The target is putative transport protein PBPRA2144, RCK C-terminal domain, from *Photobacterium profundum*: KEAEEFEVQNGHKKQNLHTLNVAIRNPNLNGLQLKDVPALAEGDIVCSRLKRGEKLHVPRPDTRIETNDLLHLVGAKHALEKARLVIGE

The starting binder is an antibody Fv, with a heavy chain (HC) and a light chain (LC), each numbered sequentially: VH: EVQLVESGGGLVQPGGSLRLSCAASGFTFSNYDMNWVRQAPGKGLEWVANIFADGSMTYYVDSVRGRFTISRDNAKNSLYLQMNSLRAEDTAVYYCARDLSPIYRGPGGALLYWGQGTLVTVSS VL: DIQMTQSPSTLSASVGDRVTITCRASQSVYDELAWYQQKPRKAPKLLIYKASNLQSGVPSRFSGSGSGTEFTLTISSLQPDDFATYYCQQVEILPATFGGGTKVEIK

Predicted structure:
Amino acid sequence: KEAEEFEVQNGHKKQNLHTLNVAIRNPNLNGLQLKDVPALAEGDIVCSRLKRGEKLHVPRPDTRIETNDLLHLVGAKHALEKARLVIGE
Amino acid sequence: EVQLVESGGGLVQPGGSLRLSCAASGFTFSNYDMNWVRQAPGKGLEWVANIFADGSMTYYVDSVRGRFTISRDNAKNSLYLQMNSLRAEDTAVYYCARDLSPIYRGPGGALLYWGQGTLVTVSS
Amino acid sequence: DIQMTQSPSTLSASVGDRVTITCRASQSVYDELAWYQQKPRKAPKLLIYKASNLQSGVPSRFSGSGSGTEFTLTISSLQPDDFATYYCQQVEILPATFGGGTKVEIK
Repeated sequence: KEAEEFEVQNGHKKQNLHTLNVAIRNPNLNGLQLKDVPALAEGDIVCSRLKRGEKLHVPRPDTRIETNDLLHLVGAKHALEKARLVIGE
Repeated sequence: EVQLVESGGGLVQPGGSLRLSCAASGFTFSNYDMNWVRQAPGKGLEWVANIFADGSMTYYVDSVRGRFTISRDNAKNSLYLQMNSLRAEDTAVYYCARDLSPIYRGPGGALLYWGQGTLVTVSS
Repeated sequence: DIQMTQSPSTLSASVGDRVTITCRASQSVYDELAWYQQKPRKAPKLLIYKASNLQSGVPSRFSGSGSGTEFTLTISSLQPDDFATYYCQQVEILPATFGGGTKVEIK
């Protein structure tokens, strides 16, 4: 029920959400806060988890990312593919 | 109405194997990370394993790593725990549990819905 | 892994008493802490999430507070239905560790 309301509220009624795991390989992103990563903001992408080393963390908008962090991303397919190109694999 | 129903528990010898199932209904299963939590008789709760909504990543408590495998079938709204090389200390009630929030709302790892559990007894 | 130290392990109280249960994390878990109530032979029931948010349907006599490493669950006026075991759980880092539990018994 809340999932249906979320889809309506965000205007993505016709699209299914997709998921993608992306490692930070772009060194220019090292040290940025998640909220400041343009590809994520532009695509309305949610980072649901952040893996650093062997630990899986709750990410926050002010979480600073590091090279080789693995981000679990949720969003529209085209937005995720664009984000992957910017961030890394 | 959200429901989680575990099955597959029973009595097994040390070194044996058992597969637990959890049937989910009343929500969009593929939007939620899922968990197994266990409770040994007379003891506290122990988180056992987590699997991402899309099945892409799994995590385990150290004591079961390499012996237990969490998996899911989103087409069947089902969560599984394959338990191999069972030990006496694995004796517990095993609960499947759903995260509070769907993945698109960001992390929210509290466990809102729980099944009633299935008992696994590992004894000679 | 994050250790969760819950105290006391057992607490005797009377109906009407104010009850406070403490949970301490070995490192900061920010506000990612949940509280559960469990009665014998039943699954746990979520009471509080994100340290201080009352789950829908939970009586308002329950409240949670704290952040970082120190958290409390308070029952403002204990009722007969509240005799149970309570667990905290950090959900900041997997493995999402539970405290050892606090059994609230009738005095």

Every contact and outcome below is a structure prediction model's opinion of the interface, not a laboratory measurement.

## Trial 1: HC D33W, M57Y and P107V

Made together on the starting design, which is the first reference, these three mutations are predicted to be severely damaging. In the reference, HC Asp33 in CDR-H1 forms a salt bridge with the target's Arg49, HC Met57 in CDR-H2 packs against Lys51 and Leu70, and HC Pro107 in CDR-H3 rests on Val58 and Pro59. With the mutations, the model no longer settles on a binding pose, so no new contacts can be read. Trp33 has no negative charge to pair with Arg49, which may contribute, but the three changes cannot be separated. The reference stays.

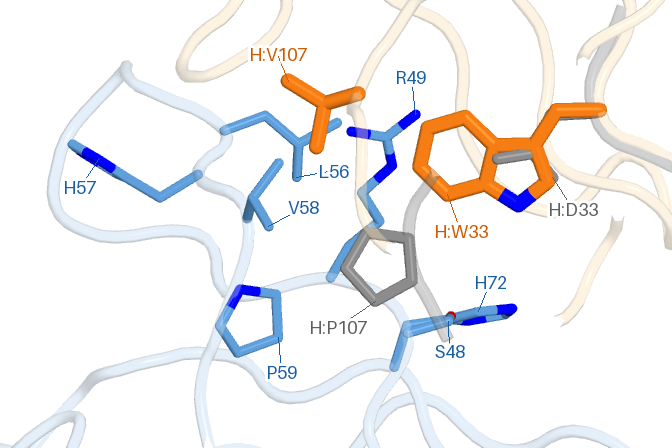
HC P107V and D33W, with the variant laid onto the earlier design's pose: old side chains gray, new ones orange, and target residues Ser48, Arg49, Leu56, His57, Val58, Pro59 and His72 blue. Here and below, any dashes link polar atoms that lie close in one sampled model; the description keeps to bonds found in a majority of the models.

## Trial 2: HC Y104L and G106M with LC E92W

This trio is predicted to diminish binding drastically, and the reference is kept. HC Tyr104, in CDR-H3, packs on the target's Ala3, Phe6 and Leu17 and hydrogen-bonds to the backbone of Ala3. HC Gly106 only grazes Val46. LC Glu92, in CDR-L3, pairs its charge with Arg60 and shares a backbone-to-backbone hydrogen bond with Val58. Once again the predicted pose is too uncertain to show replacement contacts. Leu104 lacks Tyr's ring and hydroxyl, and Trp92 lacks Glu's charge. Either loss could matter, but the trial does not say which does.

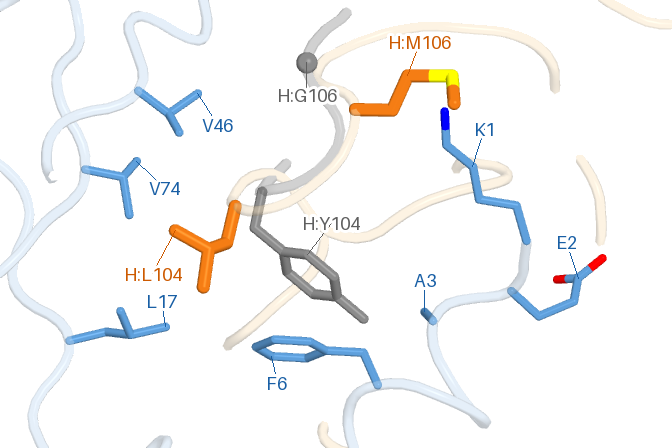
HC Y104L and G106M, near target residues Lys1, Glu2, Ala3, Phe6, Leu17, Val46 and Val74.

## Trial 3: HC Y104L with LC D31N and I93Y

Predicted binding is again greatly reduced, so the reference does not change. HC Tyr104 has the contacts described in Trial 2. LC Asp31, in CDR-L1, has no lasting contact with the target, while LC Ile93, in CDR-L3, packs on Lys55 and His57. The model finds no dependable arrangement for the mutant. I93Y swaps a compact aliphatic side chain for a much larger aromatic one, which may be hard to fit, but this trial alone cannot assign the loss.

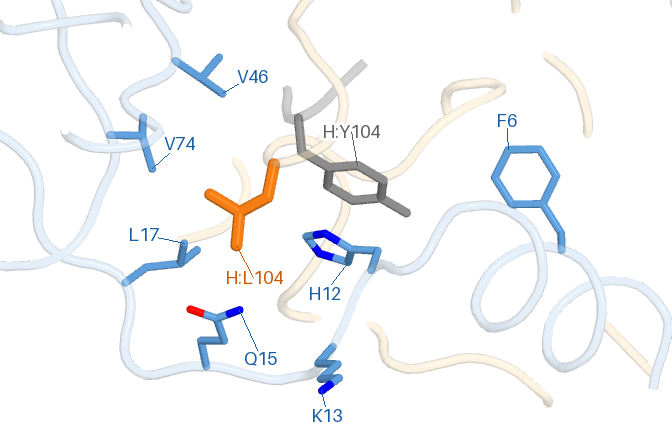
HC Y104L, near target residues Phe6, His12, Lys13, Gln15, Leu17, Val46 and Val74.

## Trial 4: HC G109S

This single mutation is predicted to be harmless: binding is unchanged, and the reference stays as it is. HC Gly109 lies in CDR-H3 but makes no steady contact with the target, and neither does Ser109. Adding a small polar side chain where nothing is being touched probably gives the interface little to gain or lose.

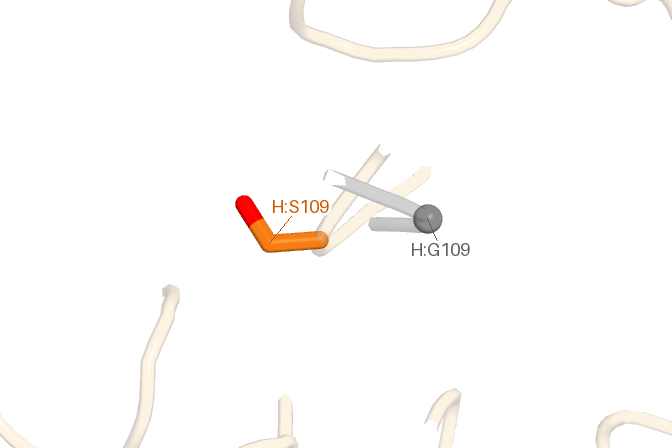
HC G109S, with the old binder laid onto the new pose; no target residue is close enough to be drawn.

## Trial 5: HC M57F and Y104L with LC E92D

The combination is predicted to be highly damaging, and the reference survives. HC Met57 packs on the target's Lys51 and Leu70, HC Tyr104 covers the Ala3, Phe6 and Leu17 patch, and LC Glu92 contacts Val58 and Arg60. None of these contacts can be traced in the mutant, whose pose is unreliable. Asp92 keeps the negative charge but on a shorter side chain, so it may reach Arg60 less well. The other two mutations are equally open to blame.

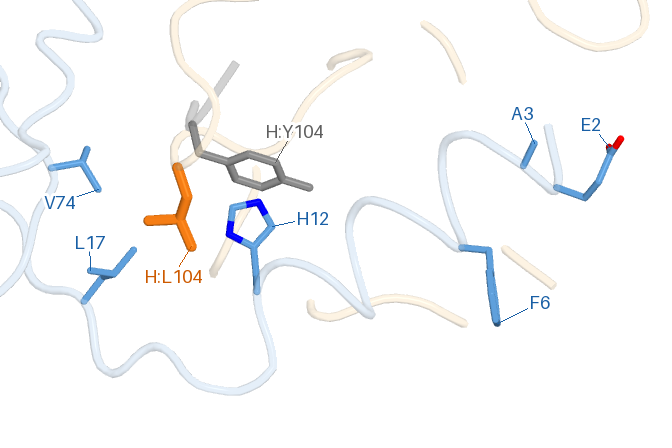
HC Y104L, near target residues Glu2, Ala3, Phe6, His12, Leu17 and Val74.

## Trial 6: LC I93Y

Tested by itself, I93Y is predicted to be very harmful, and the reference remains in place. LC Ile93 packs on the target's Lys55 and His57; with Tyr93, the model loses its grip on the pose. This mutation alone is therefore enough to produce a drop like that of Trial 3, although Y104L may have added to that one. The likeliest reason is size: Tyr is much bulkier than Ile.

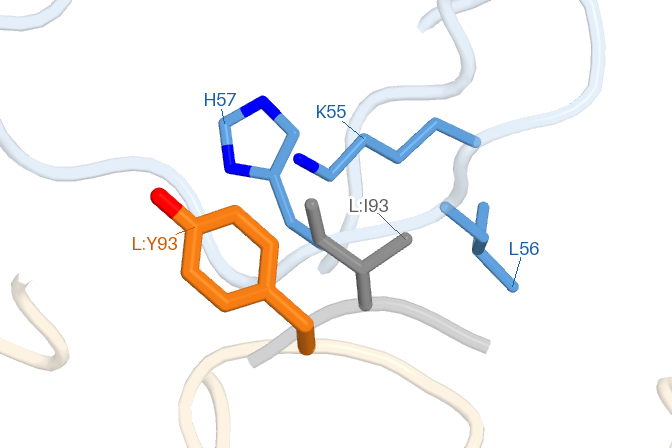
LC I93Y, near target residues Lys55, Leu56 and His57.

## Trial 7: HC P107L

Predicted binding is unchanged, so the mutation is not carried forward. HC Pro107 packs on the target's Val58 and Pro59, whereas Leu107 makes no steady contact. Losing that packing without a predicted penalty suggests that it contributes little. It also shows that position 107 can accept another hydrophobic side chain, at least in this setting.

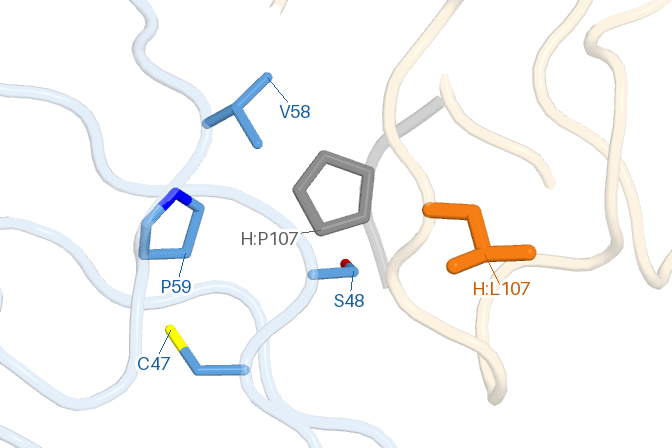
HC P107L, near target residues Cys47, Ser48, Val58 and Pro59.

## Trial 8: HC Y59M

This mutation is predicted to be helpful, and the design carrying it becomes the new reference. HC Tyr59, in CDR-H2, packs on the target's Lys51 and Leu56. Met59 keeps Leu56 but trades Lys51 for Lys55. A plausible reason is that Met's flexible, hydrophobic side chain suits Leu56 and the aliphatic part of Lys55 better than a rigid ring does.

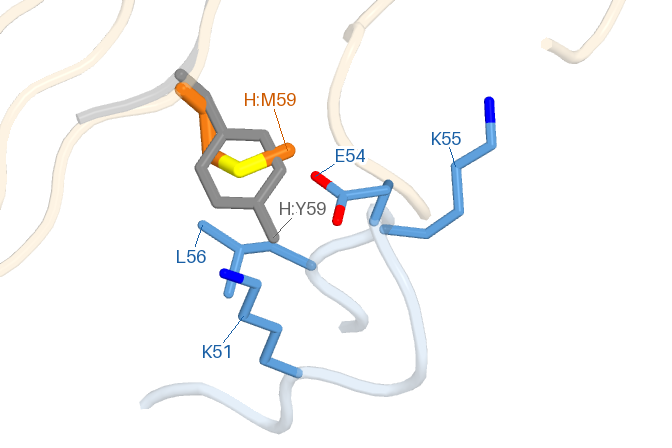
HC Y59M, near target residues Lys51, Glu54, Lys55 and Leu56.

## Trial 9: HC R105S

Added to the Y59M reference, R105S is predicted to be tolerated, with no real change in binding, and the reference stands. HC Arg105, in CDR-H3, packs on the target's Phe6, a contact that the much smaller Ser105 does not keep. Since nothing is predicted to be lost overall, the Arg105 contact is probably a minor one.

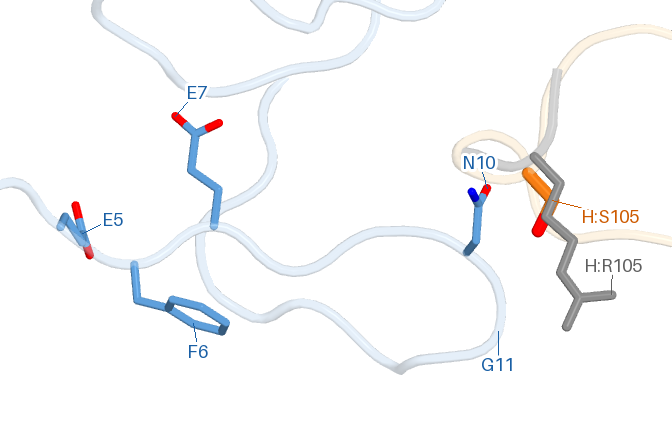
HC R105S, near target residues Glu5, Phe6, Glu7, Asn10 and Gly11.

## Trial 10: LC V91I

Predicted binding stays level here too, and the reference is retained. LC Val91, in CDR-L3, makes only slight contact with the target's Val58, and Ile91 does no more. The two side chains are both aliphatic and differ little in size, which fits the flat result.

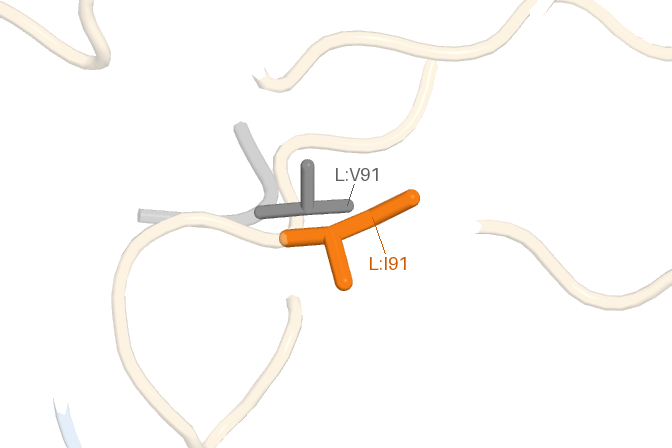
LC V91I; no target residue is close enough to be drawn.

## Trial 11: LC E32I, I93V and L94S

Together these three mutations are predicted to boost binding, and all three join Y59M in the new reference. In the old one, LC Glu32, in CDR-L1, packs on the target's Val58 and forms a salt bridge with Arg60; Ile32 packs on both residues instead. Val93 keeps Ile93's packing on Lys55 and His57. Ser94 keeps Leu94's backbone-to-backbone hydrogen bond and packing with Leu56, and its side chain adds a hydrogen bond to Leu56's backbone. Nearby, LC Glu92 gives up its salt bridge with Arg60 and gains a hydrogen bond to His57. Ser's hydroxyl may help, but the gain belongs to the set.

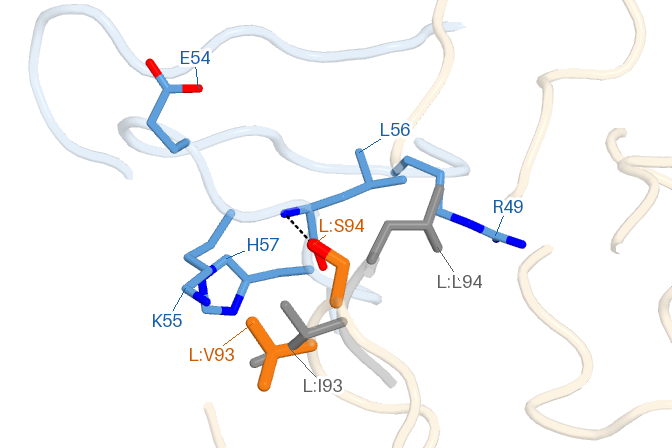
LC L94S and I93V, near target residues Arg49, Glu54, Lys55, Leu56 and His57.

## Trial 12: HC D33E

D33E is predicted to be advantageous and is carried forward into the new reference. HC Asp33 forms a salt bridge with the target's Arg49. Glu33 preserves that salt bridge and also packs on Arg49. The charge is the same and the side chain slightly longer, so the likely benefit is extra contact without losing the charge pairing.

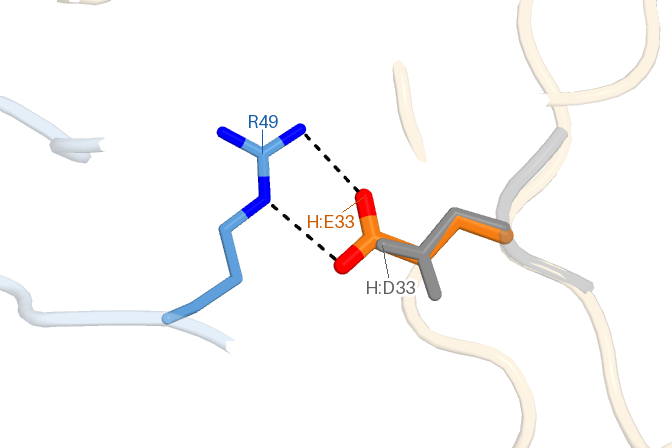
HC D33E, near target residue Arg49.

## Trial 13: LC S94A

Predicted binding is reduced, so Ser94 stays in the reference. LC Ser94 has a backbone-to-backbone hydrogen bond with the target's Leu56, a second hydrogen bond from its side chain to Leu56's backbone, and packing on the same residue. Ala94 keeps only the first. Because this is a single mutation, the drop can be tied to position 94, and the missing hydroxyl is the probable cause.

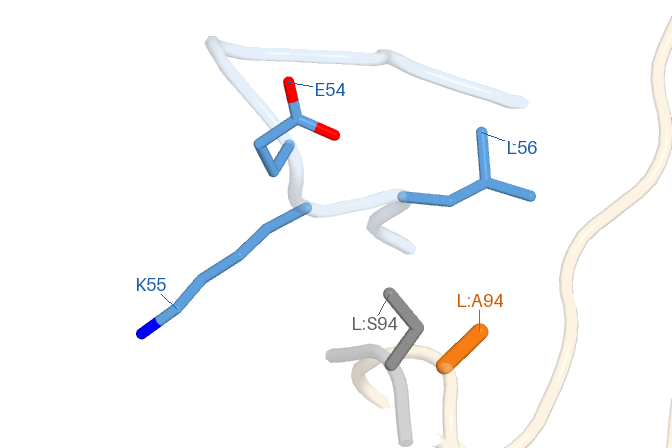
LC S94A, near target residues Glu54, Lys55 and Leu56.

## Trial 14: HC Y104H and R105I with LC Y30T

This trio is predicted to diminish binding, and the reference is unchanged. His104 still packs on the target's Phe6 and Leu17, as Tyr104 does. Ile105 gains packing on Phe6, where Arg105 has only glancing contact with Asn10 and Val46. In CDR-L1, LC Tyr30 packs on Arg60, but the smaller Thr30 scarcely reaches it. LC Glu92 also loses its hydrogen bond to His57. The weaker light-chain contacts may explain the decline, though the mutations are not tested separately.

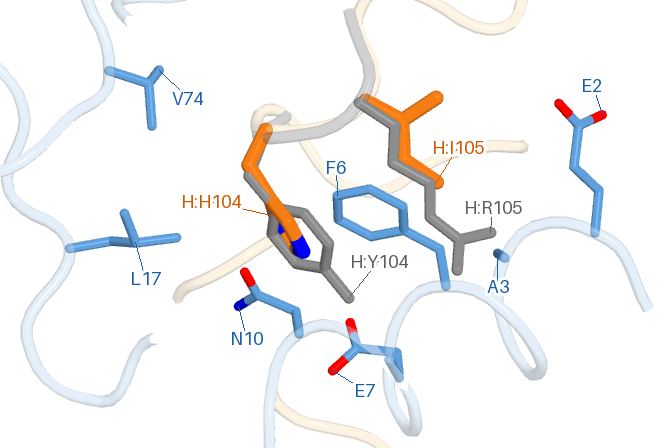
HC Y104H and R105I, near target residues Glu2, Ala3, Phe6, Glu7, Asn10, Leu17 and Val74.

## Trial 15: LC V93Y

Tyr at position 93 is predicted to be severely harmful in this reference as well, which therefore stays. This time the contacts can be read. Val93 packs on the target's Lys55 and His57, while Tyr93 keeps only His57. Around it, LC Ile32 loses its packing on Arg60, Glu92 its hydrogen bond to His57, and Ser94 its side-chain hydrogen bond to Leu56's backbone. Glu92 regains a salt bridge with Arg60, but that does not rescue the design. Tyr's bulk probably disturbs its neighbors.

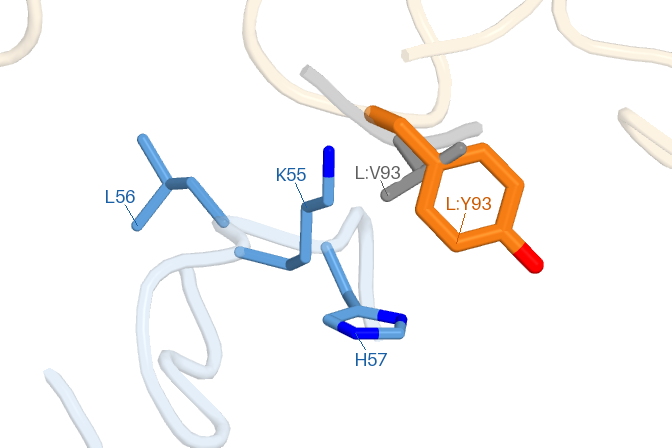
LC V93Y, near target residues Lys55, Leu56 and His57.

## Trial 16: HC S30Y

The mutation is predicted to be harmless, leaving binding unchanged and the reference as it was. HC Ser30, in CDR-H1, has no steady contact with the target, and the larger, aromatic Tyr30 finds none either. Size alone evidently does not create a useful contact here.

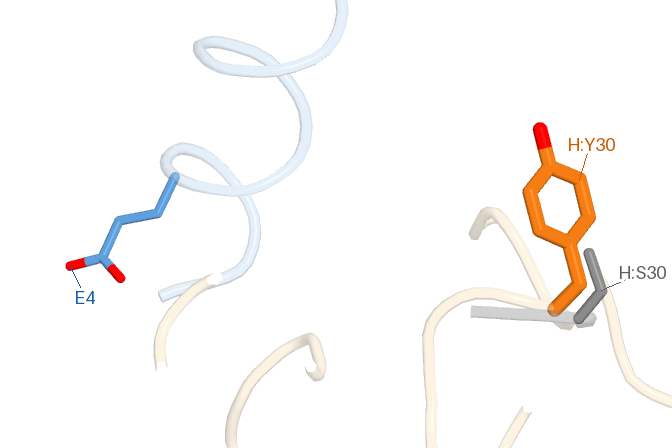
HC S30Y, near target residue Glu4.

## Trial 17: LC V93T

Predicted binding holds steady, and the reference keeps Val93. Thr93 packs on the target's Lys55 and His57 just as Val93 does, and it adds a hydrogen bond to His57. The contacts do not explain why this extra bond brings no predicted gain. Thr and Val are close in size, which fits the position's tolerance of the swap.

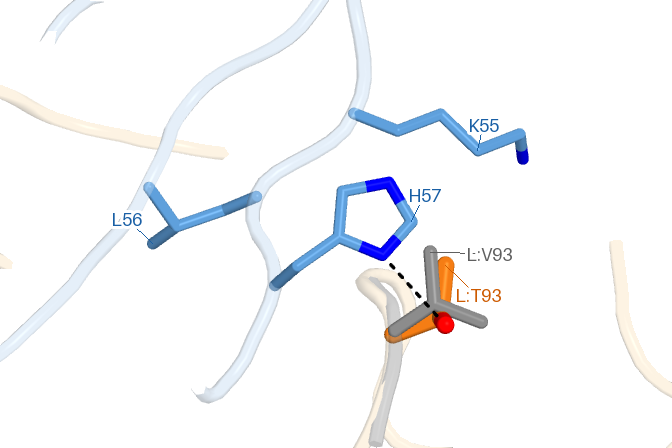
LC V93T, near target residues Lys55, Leu56 and His57.

## The final design

The overall best carries HC D33E and Y59M with LC E32I, I93V and L94S, and its predicted binding is far better than that of the starting design: VH: EVQLVESGGGLVQPGGSLRLSCAASGFTFSNYEMNWVRQAPGKGLEWVANIFADGSMTMYVDSVRGRFTISRDNAKNSLYLQMNSLRAEDTAVYYCARDLSPIYRGPGGALLYWGQGTLVTVSS VL: DIQMTQSPSTLSASVGDRVTITCRASQSVYDILAWYQQKPRKAPKLLIYKASNLQSGVPSRFSGSGSGTEFTLTISSLQPDDFATYYCQQVEVSPATFGGGTKVEIK

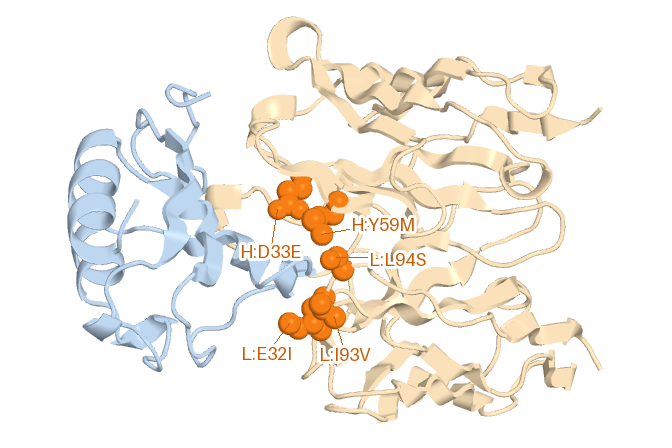
The whole final complex, with the target pale blue, the binder pale orange, and the side chains that differ from the start shown as orange spheres.

## What this target wants from a binder

The predictions favor a negatively charged side chain at HC 33, facing the target's Arg49, with Glu preferred to Asp. At HC 59 they favor flexible, hydrophobic Met over Tyr, against Lys55 and Leu56.

On the light chain, position 93 calls for a compact side chain beside Lys55 and His57. Val and Thr are predicted to do equally well, while Tyr is strongly disfavored both times it is tested alone. Position 94 favors Ser, whose side chain can hydrogen-bond to Leu56's backbone; Ala is predicted to be worse. Ile32 belongs to a helpful set, but its own share is unknown.

Other advice is more tentative. Replacing HC Met57, HC Tyr104 or LC Glu92 appears only in combinations predicted to be harmful, as does replacing LC Tyr30, so keeping these residues is the cautious choice. HC Phe52, Asp54, Ser56 and Ile103 and LC Asp1 also contact the target but are never changed, so their importance is untested.

HC 30 and 109 and LC 91 tolerate the substitutions tried, as do HC 105 with Ser and HC 107 with Leu, but none of these brings a predicted gain. What the predictions most clearly advise against is bulk at LC 93 and losing the side-chain hydrogen bond at LC 94.